# Antibody Fv design against RuvA

The binder covers a surface of loops, helices and strands on RuvA, a subunit of the Holliday junction branch migration complex, here from Bacilli. Nonpolar side chains lie there among backbone groups and charged residues. All structures and binding effects described here come from computation, not experiment.

Target: MYEYFEGIVTVITPSYIVVDVNGVGYKVYSPTPFAYQKGDKAKIFIEQVVRDTGITLYGFQSEDDKGLFLKLLSVSGIGPKSALAIMAAEDANSLAEAIEQGEVKYLTRFPGVGKKTASQIVLDLKGKLRDYVARLDRQDEEQGNISPALNDALLALIALGYTQKEVDRITTKLEEVNADTADQYIKKGLALLLKK

Starting design: VH: EVQLVESGGGLVQPGGSLRLSCAASGFTRRRHSMSWVRQAPGKGLEWVSLIFDRNGNTYYADSVKGRFTISRDNSKNTLYLQMNSLRAEDTAVYYCARARIGFDMIYFDVWGQGTLVTVSS VL: DIQMTQSPSSLSASVGDRVTITCQASQDISFLLNWYQQKPGKAPKLLIYDASRLHTGVPSRFSGSGSGTDFTFTISSLQPEDIATYYCQQLYSFPLTFGQGTKVEIK

Predicted starting complex, target first:
């Protein structure tokens, strides 16, 4: 019944970290273990899963990430490993697009996700991932991964009725543009989208 | 098609500095984990550095810690390696690579052709 | 640091031969090992990840096996285009170390 751990990260692997909490090392599975470094002090939000085979700890950097894990886990056919693999995906915008557009084949790329389970993900989660995508976009802006002006332009193009796939197609070219305002990016984006 | 092109290599004296660039094109995502791997002439591969896509955490081989800095500018789709206090043993071809990091899974699936750094008096 | 030891350091074989390369880790790395091919003058190319999973587009004559500390890479029927140096790499913990390489040549 752990809500969170606050401790020192002592081990990092591609699937789990070890958090030393007052001399006790807890093994905690994470979708993003490389978001930590050895020696970091960290607060880690925990979901404890108890099964006949044992106790497993899943850990997240935020309550919102833990909430996403729980939403994924609530989908019939999604186990913890599949939920972590989905959350570990590098293309969060493509994940949200796939769910909103019903792209079942794309979702089957994740471990443990067959056609039936991919269809269930779309049914259960369509319209429910907007906040997660917005947080990921804010992280990109904070790290200098995408300018605020460009991000506003991409959102505006979606609001104008272009699909995520259409916007993604031109995003790399827009990133090469030296513009100061969202309006400048929107104008250039519309020009790119209207060309054949 | 995803492509990576390194630049910035050249001849430099010991104690000098160079900045390597890796231009990325054809990526469908705005953010990617990236790595530098080097190969001394006639020798094997040596991992140098990695930058994690989610929060920009960086990792370094012990041989380069404190001297090399990995960074990126996603607005330009460009990865950098700032190399300071260069030594003769840093002479190598430097490759950039895309790192695919998933749950319990890491691999380097796209590589550039490399840029040669020679550190010599 | 985790040391990766490849054997042999070089080998020569005939077209059609079965070729086996081993990689030993200095500690348990689970299945977190990749194999790369590097042809002369070229960048490395990923062949196998997670010890045994074939990367997209890689011919089925390449395979990998093992877990823990002992790993094996196999070419079931050596072809002329397989002349290269092969590297293992552990992905269990930083630094993400490579083996020293195995040079494969045709007799």
């Amino acid at each position: 019944m752990y809500e969170y751990f606050e401790g020192i990260v002592t081990v990092i692997t591609p699937s789990y970290i070890v958090v030393d909490v007052n001399g006790v090392g807890y093994k905690v599975y994470s979708p993003t273990p490389f978001a930590y470094q050895k020696g970091d002090k960290a607060k880690i939000f925990i979901e404890q899963v108890v099964r006949d085979t044992g106790i497993t700890l899943y850990g997240f950097q935020s309550e919102d990430d833990k909430g996403l894990f729980l939403k994924l886990l609530s989908v019939s056919g999604i186990g913890p490993k599949s939920a972590l693999a989905i959350m570990a995906a590098e293309d969060a915008n493509s994940l949200a697009e796939a769910i909103e557009q019903g792209e079942v084949k794309y979702l089957t790329r994740f471990p443990g996700v067959g056609k039936k389970t991919a269809s269930q993900i779309v049914l259960d989660l369509k319209g429910k991932l907007r906040d997660y995508v917005a947080r990921l976009d804010r992280q990109d802006e904070e790290q200098g991964n995408i300018s605020p002006a460009l991000n506003d332009a991409l959102l505006a193009l979606i609001a104008l009725g272009y699909t995520q796939k259409e916007v993604d197609r031109i995003t790399t070219k827009l990133e090469e543009v030296n513009a100061d305002t969202a309006d400048q990016y929107i104008k250039k984006g519309l020009a790119l989208l209207l060309k054949k | 098609e995803v492509q990576l092109v390194e630049s910035g290599g050249g001849l430099v004296q010991p104690g000098g500095s160079l900045r390597l660039s890796c231009a990325a094109s054809g990526f469908t995502r705005r953010r990617h984990s990236m790595s530098w791997v080097r190969q001394a002439p006639g020798k094997g591969l040596e991992w140098v550095s990695l930058i994690f896509d989610r929060n920009g955490n960086t990792y370094y081989a012990d041989s380069v810690k404190g001297r090399f800095t990995i960074s990126r500018d996603n607005s330009k789709n460009t990865l950098y390696l700032q190399m300071n206090s260069l030594r003769a043993e840093d002479t190598a071809v430097y490759y950039c690579a895309r790192a695919r990091i998933g749950f319990d899974m890491i691999y380097f699936d796209v590589w550039g052709q490399g840029t040669l750094v020679t550190v010599s008096s | 640091d985790i040391q990766m030891t490849q054997s042999p350091s070089s080998l020569s074989a005939s077209v059609g031969d079965r070729v086996t390369i081993t990689c030993q880790a200095s500690q348990d790395i689970s299945f977190l090992l990749n194999w790369y091919q590097q042809k002369p003058g070229k960048a490395p190319k990923l062949l196998i990840y997670d010890a045994s999973r074939l990367h997209t587009g890689v011919p089925s004559r390449f395979s990998g096996s093992g877990s823990g500390t002992d790993f094996t890479f196999t070419i079931s029927s050596l072809q002329p285009e397989d002349i290269a140096t092969y590297y293992c790499q552990q992905l269990y913990s930083f630094p993400l170390t490579f083996g020293q390489g195995t040079k494969v040549e045709i007799k």

Numbering is sequential along each chain. Binder residues are marked VH or VL, and unmarked residues are the target's. Each variant is made from the running best and compared with it.

Variant 1. VH R29Y/D104F replaces an arginine against Glu90 and Asp91, and an aspartate that touches Ser15 and hydrogen-bonds to Pro14, backbone to backbone. Think of the pair as a large downgrade to predicted binding. No reliable pose emerges, so the cause is uncertain, though two added rings may be hard to accommodate.

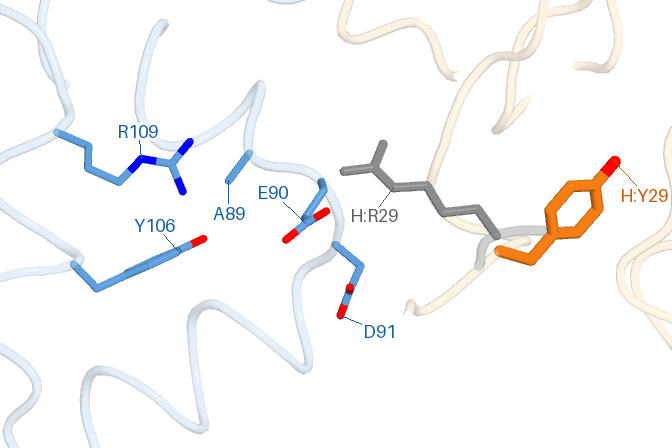
VH R29Y near Glu90 and Asp91, with the old side chain gray, the new one orange and target residues blue. These views use one predicted model apiece and draw its polar contacts as dashes; the discussion ignores those that don't recur across predictions.

Variant 2. VH F52T/D53N/I101W changes a ring on Thr32, Phe34 and Ala35, an aspartate near Glu90, and an isoleucine contacting Phe34 and Glu90. In the model, this hurts binding badly. The pose shifts: VH Thr52 keeps only Phe34, VH Asn53 bonds to Asn145 through backbone, and VH Trp101 lies on Pro14 and Phe34. Shrinking one Phe34 partner while enlarging another may unseat the loops.

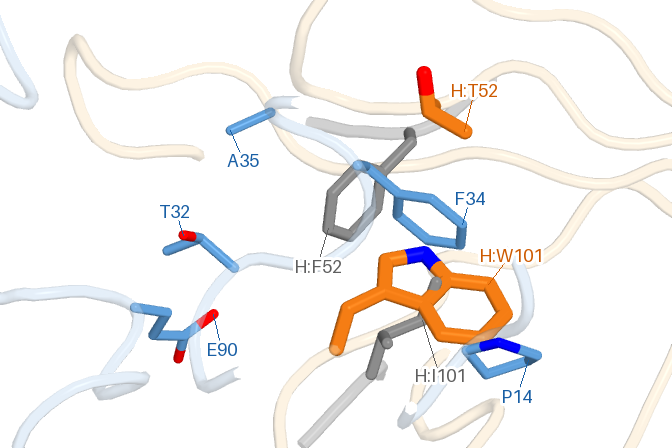
VH I101W/F52T with Pro14, Thr32, Phe34, Ala35 and Glu90.

Variant 3. VH R29I/F52Y/D104E revisits the arginine at Glu90, the ring on Thr32, Phe34 and Ala35, and the aspartate at Pro14 and Ser15. The predicted effect is about affinity-neutral. VH Ile29 loses steady contact, VH Tyr52 holds Phe34 and Ala35, and VH Glu104 forms a salt bridge with Lys81, while VH Arg31 loses its bridge to Asp140. Gains and losses may cancel.

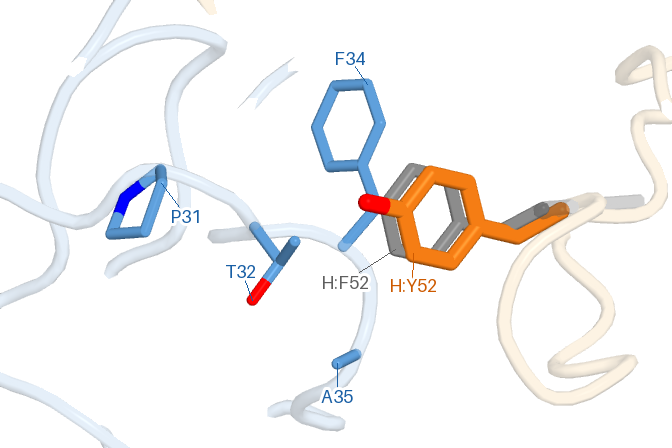
VH F52Y with Thr32, Phe34 and Ala35.

Variant 4. VH F52Y/I106V adds a hydroxyl to that same ring and shortens a side chain resting on Pro14 and Phe34. Count this as an upgrade to predicted binding, carried forward as the running best. VH Tyr52 covers Phe34 and Ala35, and VH Val106 keeps both its partners. The contacts do not explain the gain, though valine may fit more easily.

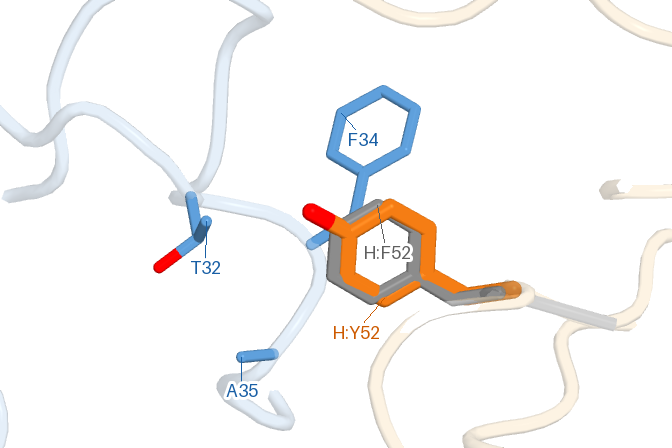
VH F52Y beside Thr32, Phe34 and Ala35.

Variant 5. VH Y52N/D53Y/F103Y alters the ring on Phe34 and Ala35, an aspartate grazing Glu90, and a phenylalanine nestled among Ser15, Tyr29, Ser30, Lys81, Leu84 and Ala85. The computed evaluation shows severe harm to binding. With no dependable pose, one can only suspect the lost ring on Phe34 or the new hydroxyl in a partly nonpolar pocket.

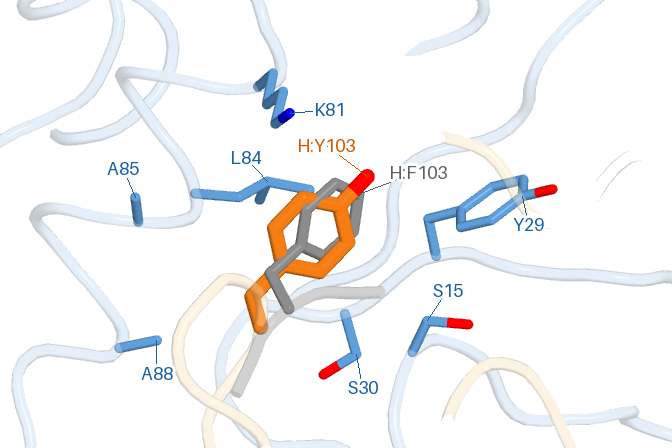
VH F103Y with Ser15, Tyr29, Lys81, Leu84 and Ala85.

Variant 6. VH R31Y/R54D/N57T replaces an arginine at Asn145, another bonded to the backbone of Ala88 and Ala89, and an asparagine bonded to the backbone from Phe34 to Tyr36. The prediction is strongly affinity-reducing. The model finds no settled pose. Aspartate's side chain cannot donate bonds to backbone carbonyls and threonine may not reach them, but no single cause is isolated.

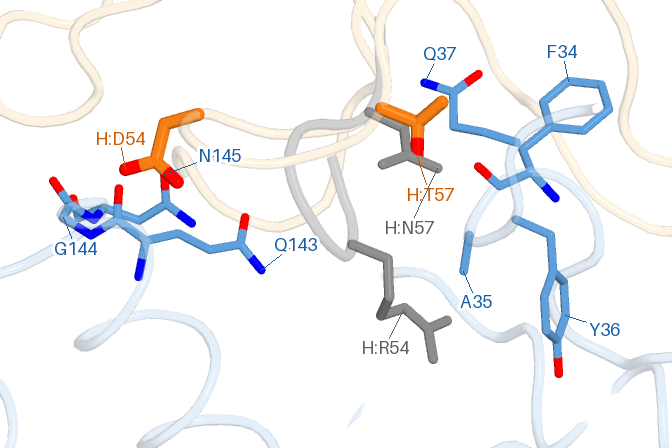
VH N57T/R54D laid onto the earlier design's pose, with Phe34, Ala35, Gln37 and Gln143.

Variant 7. VH R54S/G102L/D104W changes the arginine at Ala88 and Ala89, a glycine skimming Pro14 and Ala88, and the aspartate at Pro14 and Ser15. Read this as a steep downgrade to expected binding. Placement is again uncertain. The added bulk in CDR-H3 could crowd the target or distort the loop.

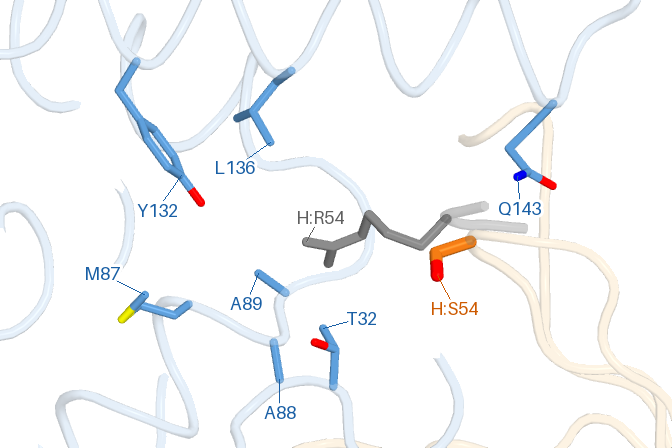
VH R54S with Thr32, Ala88, Ala89 and Gln143.

Variant 8. VH N55L/T58Y replaces an asparagine bonded to the backbone of Ala35 and a threonine whose own backbone bonds to Gln37. Modelled binding suffers. The pose moves, and VH Leu55 only brushes Ala35, while VH Tyr58 retains the Gln37 bond. A likely cost is that leucine's side chain cannot hydrogen-bond.

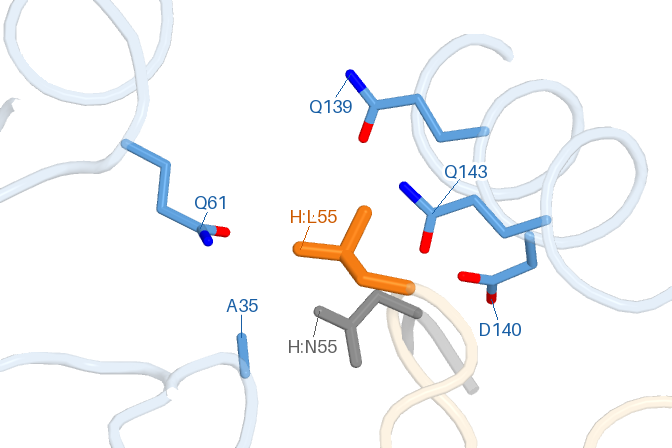
VH N55L, with the old binder laid onto the new pose, near Ala35, Gln61 and Gln143.

Variant 9. VH G102R/V106I enlarges the glycine near Pro14 and Ala88 and restores isoleucine in place of the valine on Pro14 and Phe34. The pair is predicted to be affinity-reducing. VH Arg102 gains a salt bridge with Glu90 but approaches Arg109, VH Ile106 keeps the same partners, and VH Phe103 loses Tyr29. Repulsion or crowding may outweigh the new bridge.

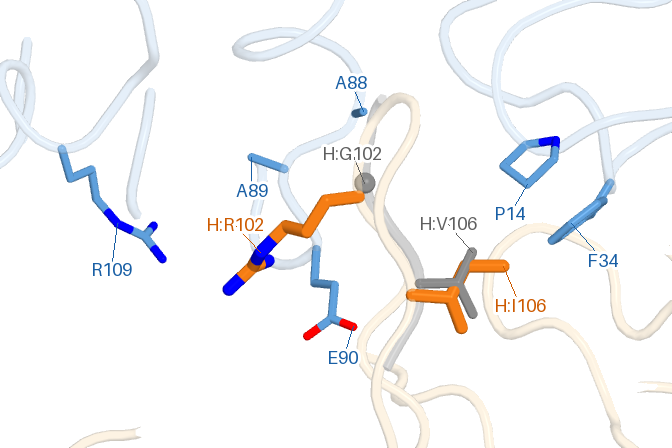
VH G102R/V106I with Pro14, Phe34, Glu90 and Arg109.

Variant 10. VH R31F/Y52R exchanges the arginine at Asn145 for a ring, and the ring on Phe34 and Ala35 for an arginine. Treat this as a major downgrade to computed binding. No trustworthy pose results. A charge plausibly suits that nonpolar patch poorly, although either replacement could be responsible.

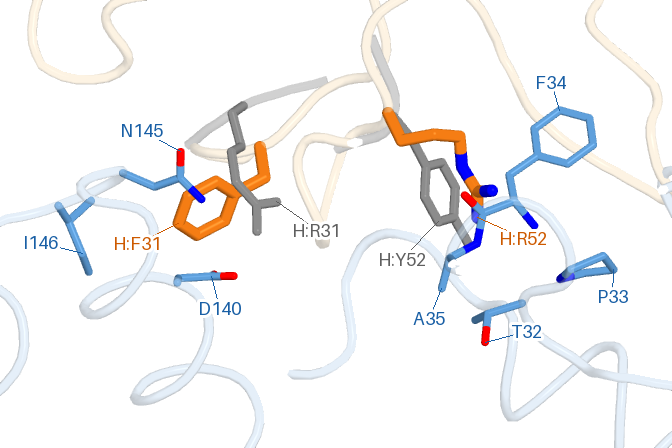
VH R31F/Y52R laid onto the earlier design's pose, with Phe34, Ala35, Asp140 and Asn145.

Variant 11. VH G56Y/F103S changes a glycine with no lasting contact and the phenylalanine in the pocket by Tyr29 and Leu84. Predicted binding is hurt sharply. VH Tyr56 just reaches Gln143, and VH Ser103 retains only Ala85. The emptied pocket is the likeliest cause, though losing glycine could also strain CDR-H2.

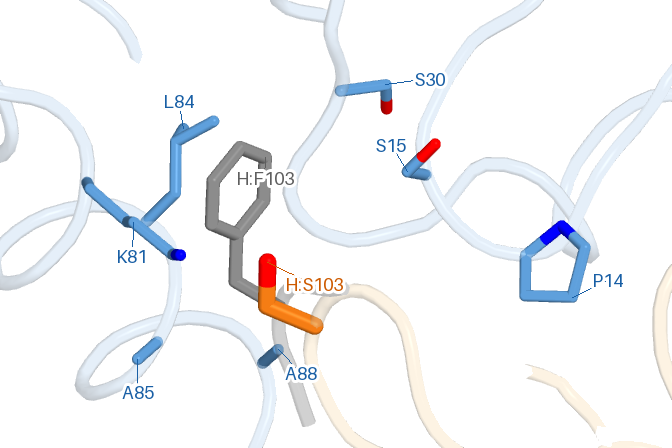
VH F103S with Ser15, Lys81, Leu84 and Ala85.

Variant 12. VH T58Y/F103L replaces the threonine at Gln37 and the same pocket phenylalanine. The model marks this as affinity-reducing. VH Tyr58 keeps its backbone bond, while VH Leu103 holds Ser15, Leu84 and Ala85 but misses Tyr29, Ser30 and Lys81. Leucine seems to fill the pocket only partly, yet VH T58Y, shared with variant 8, may also carry a cost.

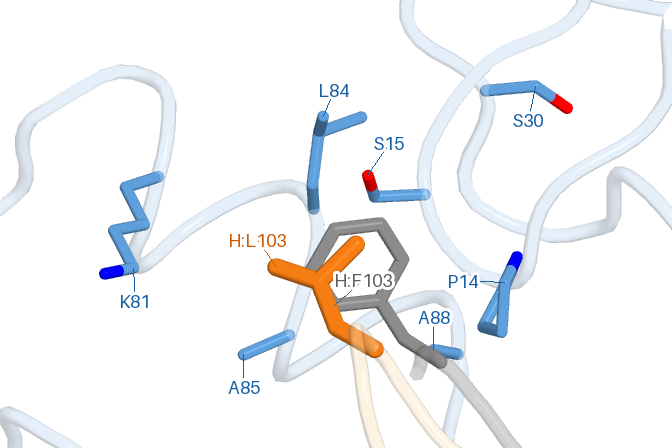
VH F103L with Ser15, Ser30, Lys81, Leu84 and Ala85.

Variant 13. VH H32N/Y59W with VL Y92L changes a histidine without steady contact, a tyrosine on Phe34 that bonds to the backbone there and at Tyr36, and a tyrosine touching Thr13 and bonding to Tyr16. Think of the set as an upgrade to predicted binding and the new running best. VH Trp59 lies on Phe34 and Gln37, VL Leu92 keeps Thr13, and VH Asn32 stays clear. Both tyrosines' hydrogen bonds go, while VH Arg29 regains one to Glu90. The broader ring may help, but the three replacements cannot be separated.

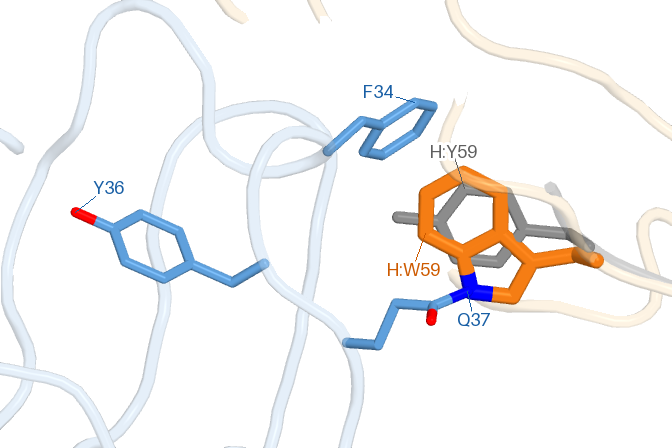
VH Y59W, with the old binder laid onto the new pose, beside Phe34, Tyr36 and Gln37.

Variant 14. VH R31K/R54G replaces arginines that now engage Asp140 and Gln143, and the backbone of Met87 and Ala89, respectively. Computed binding is neither helped nor hurt appreciably, and the running best stands. Neither new residue makes steady contact. These arginine contacts therefore appear dispensable here, which suggests that variants 6 and 7 suffer from more than losing them.

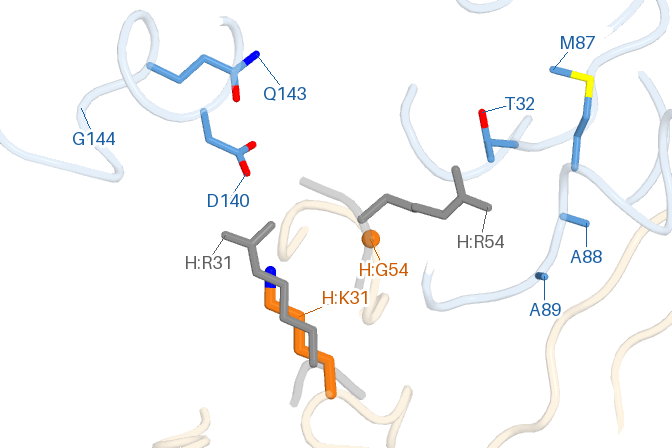
VH R31K/R54G with Met87, Ala89, Asp140 and Gln143.

Variant 15. VH R29K/N57F with VL L91F changes the arginine bridging to Glu90, the asparagine bonded to the backbone of Phe34 and Ala35, and a leucine grazing Pro14. The expected effect is affinity-reducing. VH Lys29 hardly meets Glu90, VH Phe57 lies along Ala35 to Gln37 without hydrogen bonds, and VL Phe91 reaches Pro14 as VH Val106 loses it. The new packing apparently fails to repay the lost bonds.

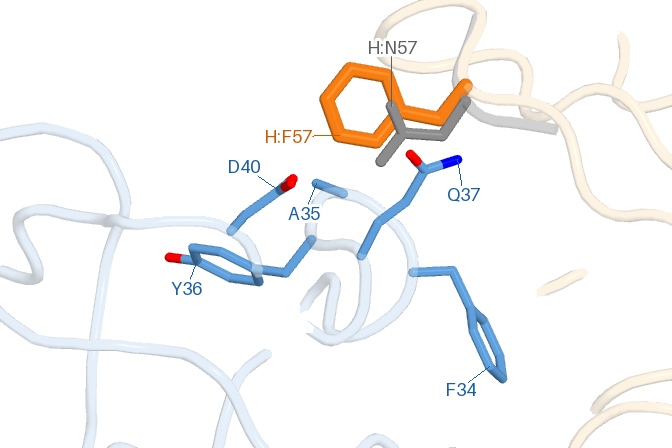
VH N57F, with the old binder laid onto the new pose, near Phe34, Ala35, Tyr36 and Gln37.

The best design overall is variant 13, which carries VH H32N/F52Y/Y59W/I106V and VL Y92L. Its modelled interface is confident, and it is predicted to bind far better than the start.

Final design: VH: EVQLVESGGGLVQPGGSLRLSCAASGFTRRRNSMSWVRQAPGKGLEWVSLIYDRNGNTWYADSVKGRFTISRDNSKNTLYLQMNSLRAEDTAVYYCARARIGFDMVYFDVWGQGTLVTVSS VL: DIQMTQSPSSLSASVGDRVTITCQASQDISFLLNWYQQKPGKAPKLLIYDASRLHTGVPSRFSGSGSGTDFTFTISSLQPEDIATYYCQQLLSFPLTFGQGTKVEIK

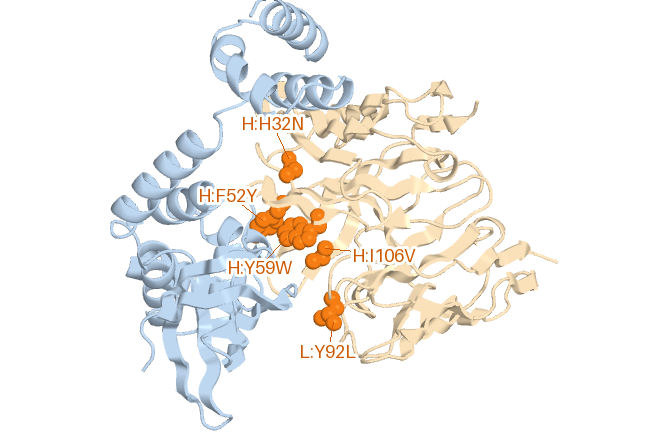
The final complex, with the target pale blue, the binder pale orange and side chains differing from the start as orange spheres.

The predictions favor surrounding Phe34 with aromatic and aliphatic side chains: VH Tyr52, VH Trp59, VH Ile101, VH Val106 and VL Phe94. They favor phenylalanine at VH 103, in the pocket by Tyr29, Leu84 and Ala85, and asparagines at VH 55 and VH 57 to bond with the backbone around Ala35. VL Leu32 and VL Leu92 cover Pro14 and Thr13. An acidic residue suits VH 104, and VH Arg29 and VH Arg100 pair with Glu90, while the arginines at VH 31 and VH 54 look optional.

Because every variant combines replacements, these preferences remain inferences. The predictions argue against losing the ring at VH 52, shrinking VH 103, enlarging VH Gly102, placing rings at VH 31 or VH 104, and trading the asparagines' hydrogen bonds for nonpolar bulk.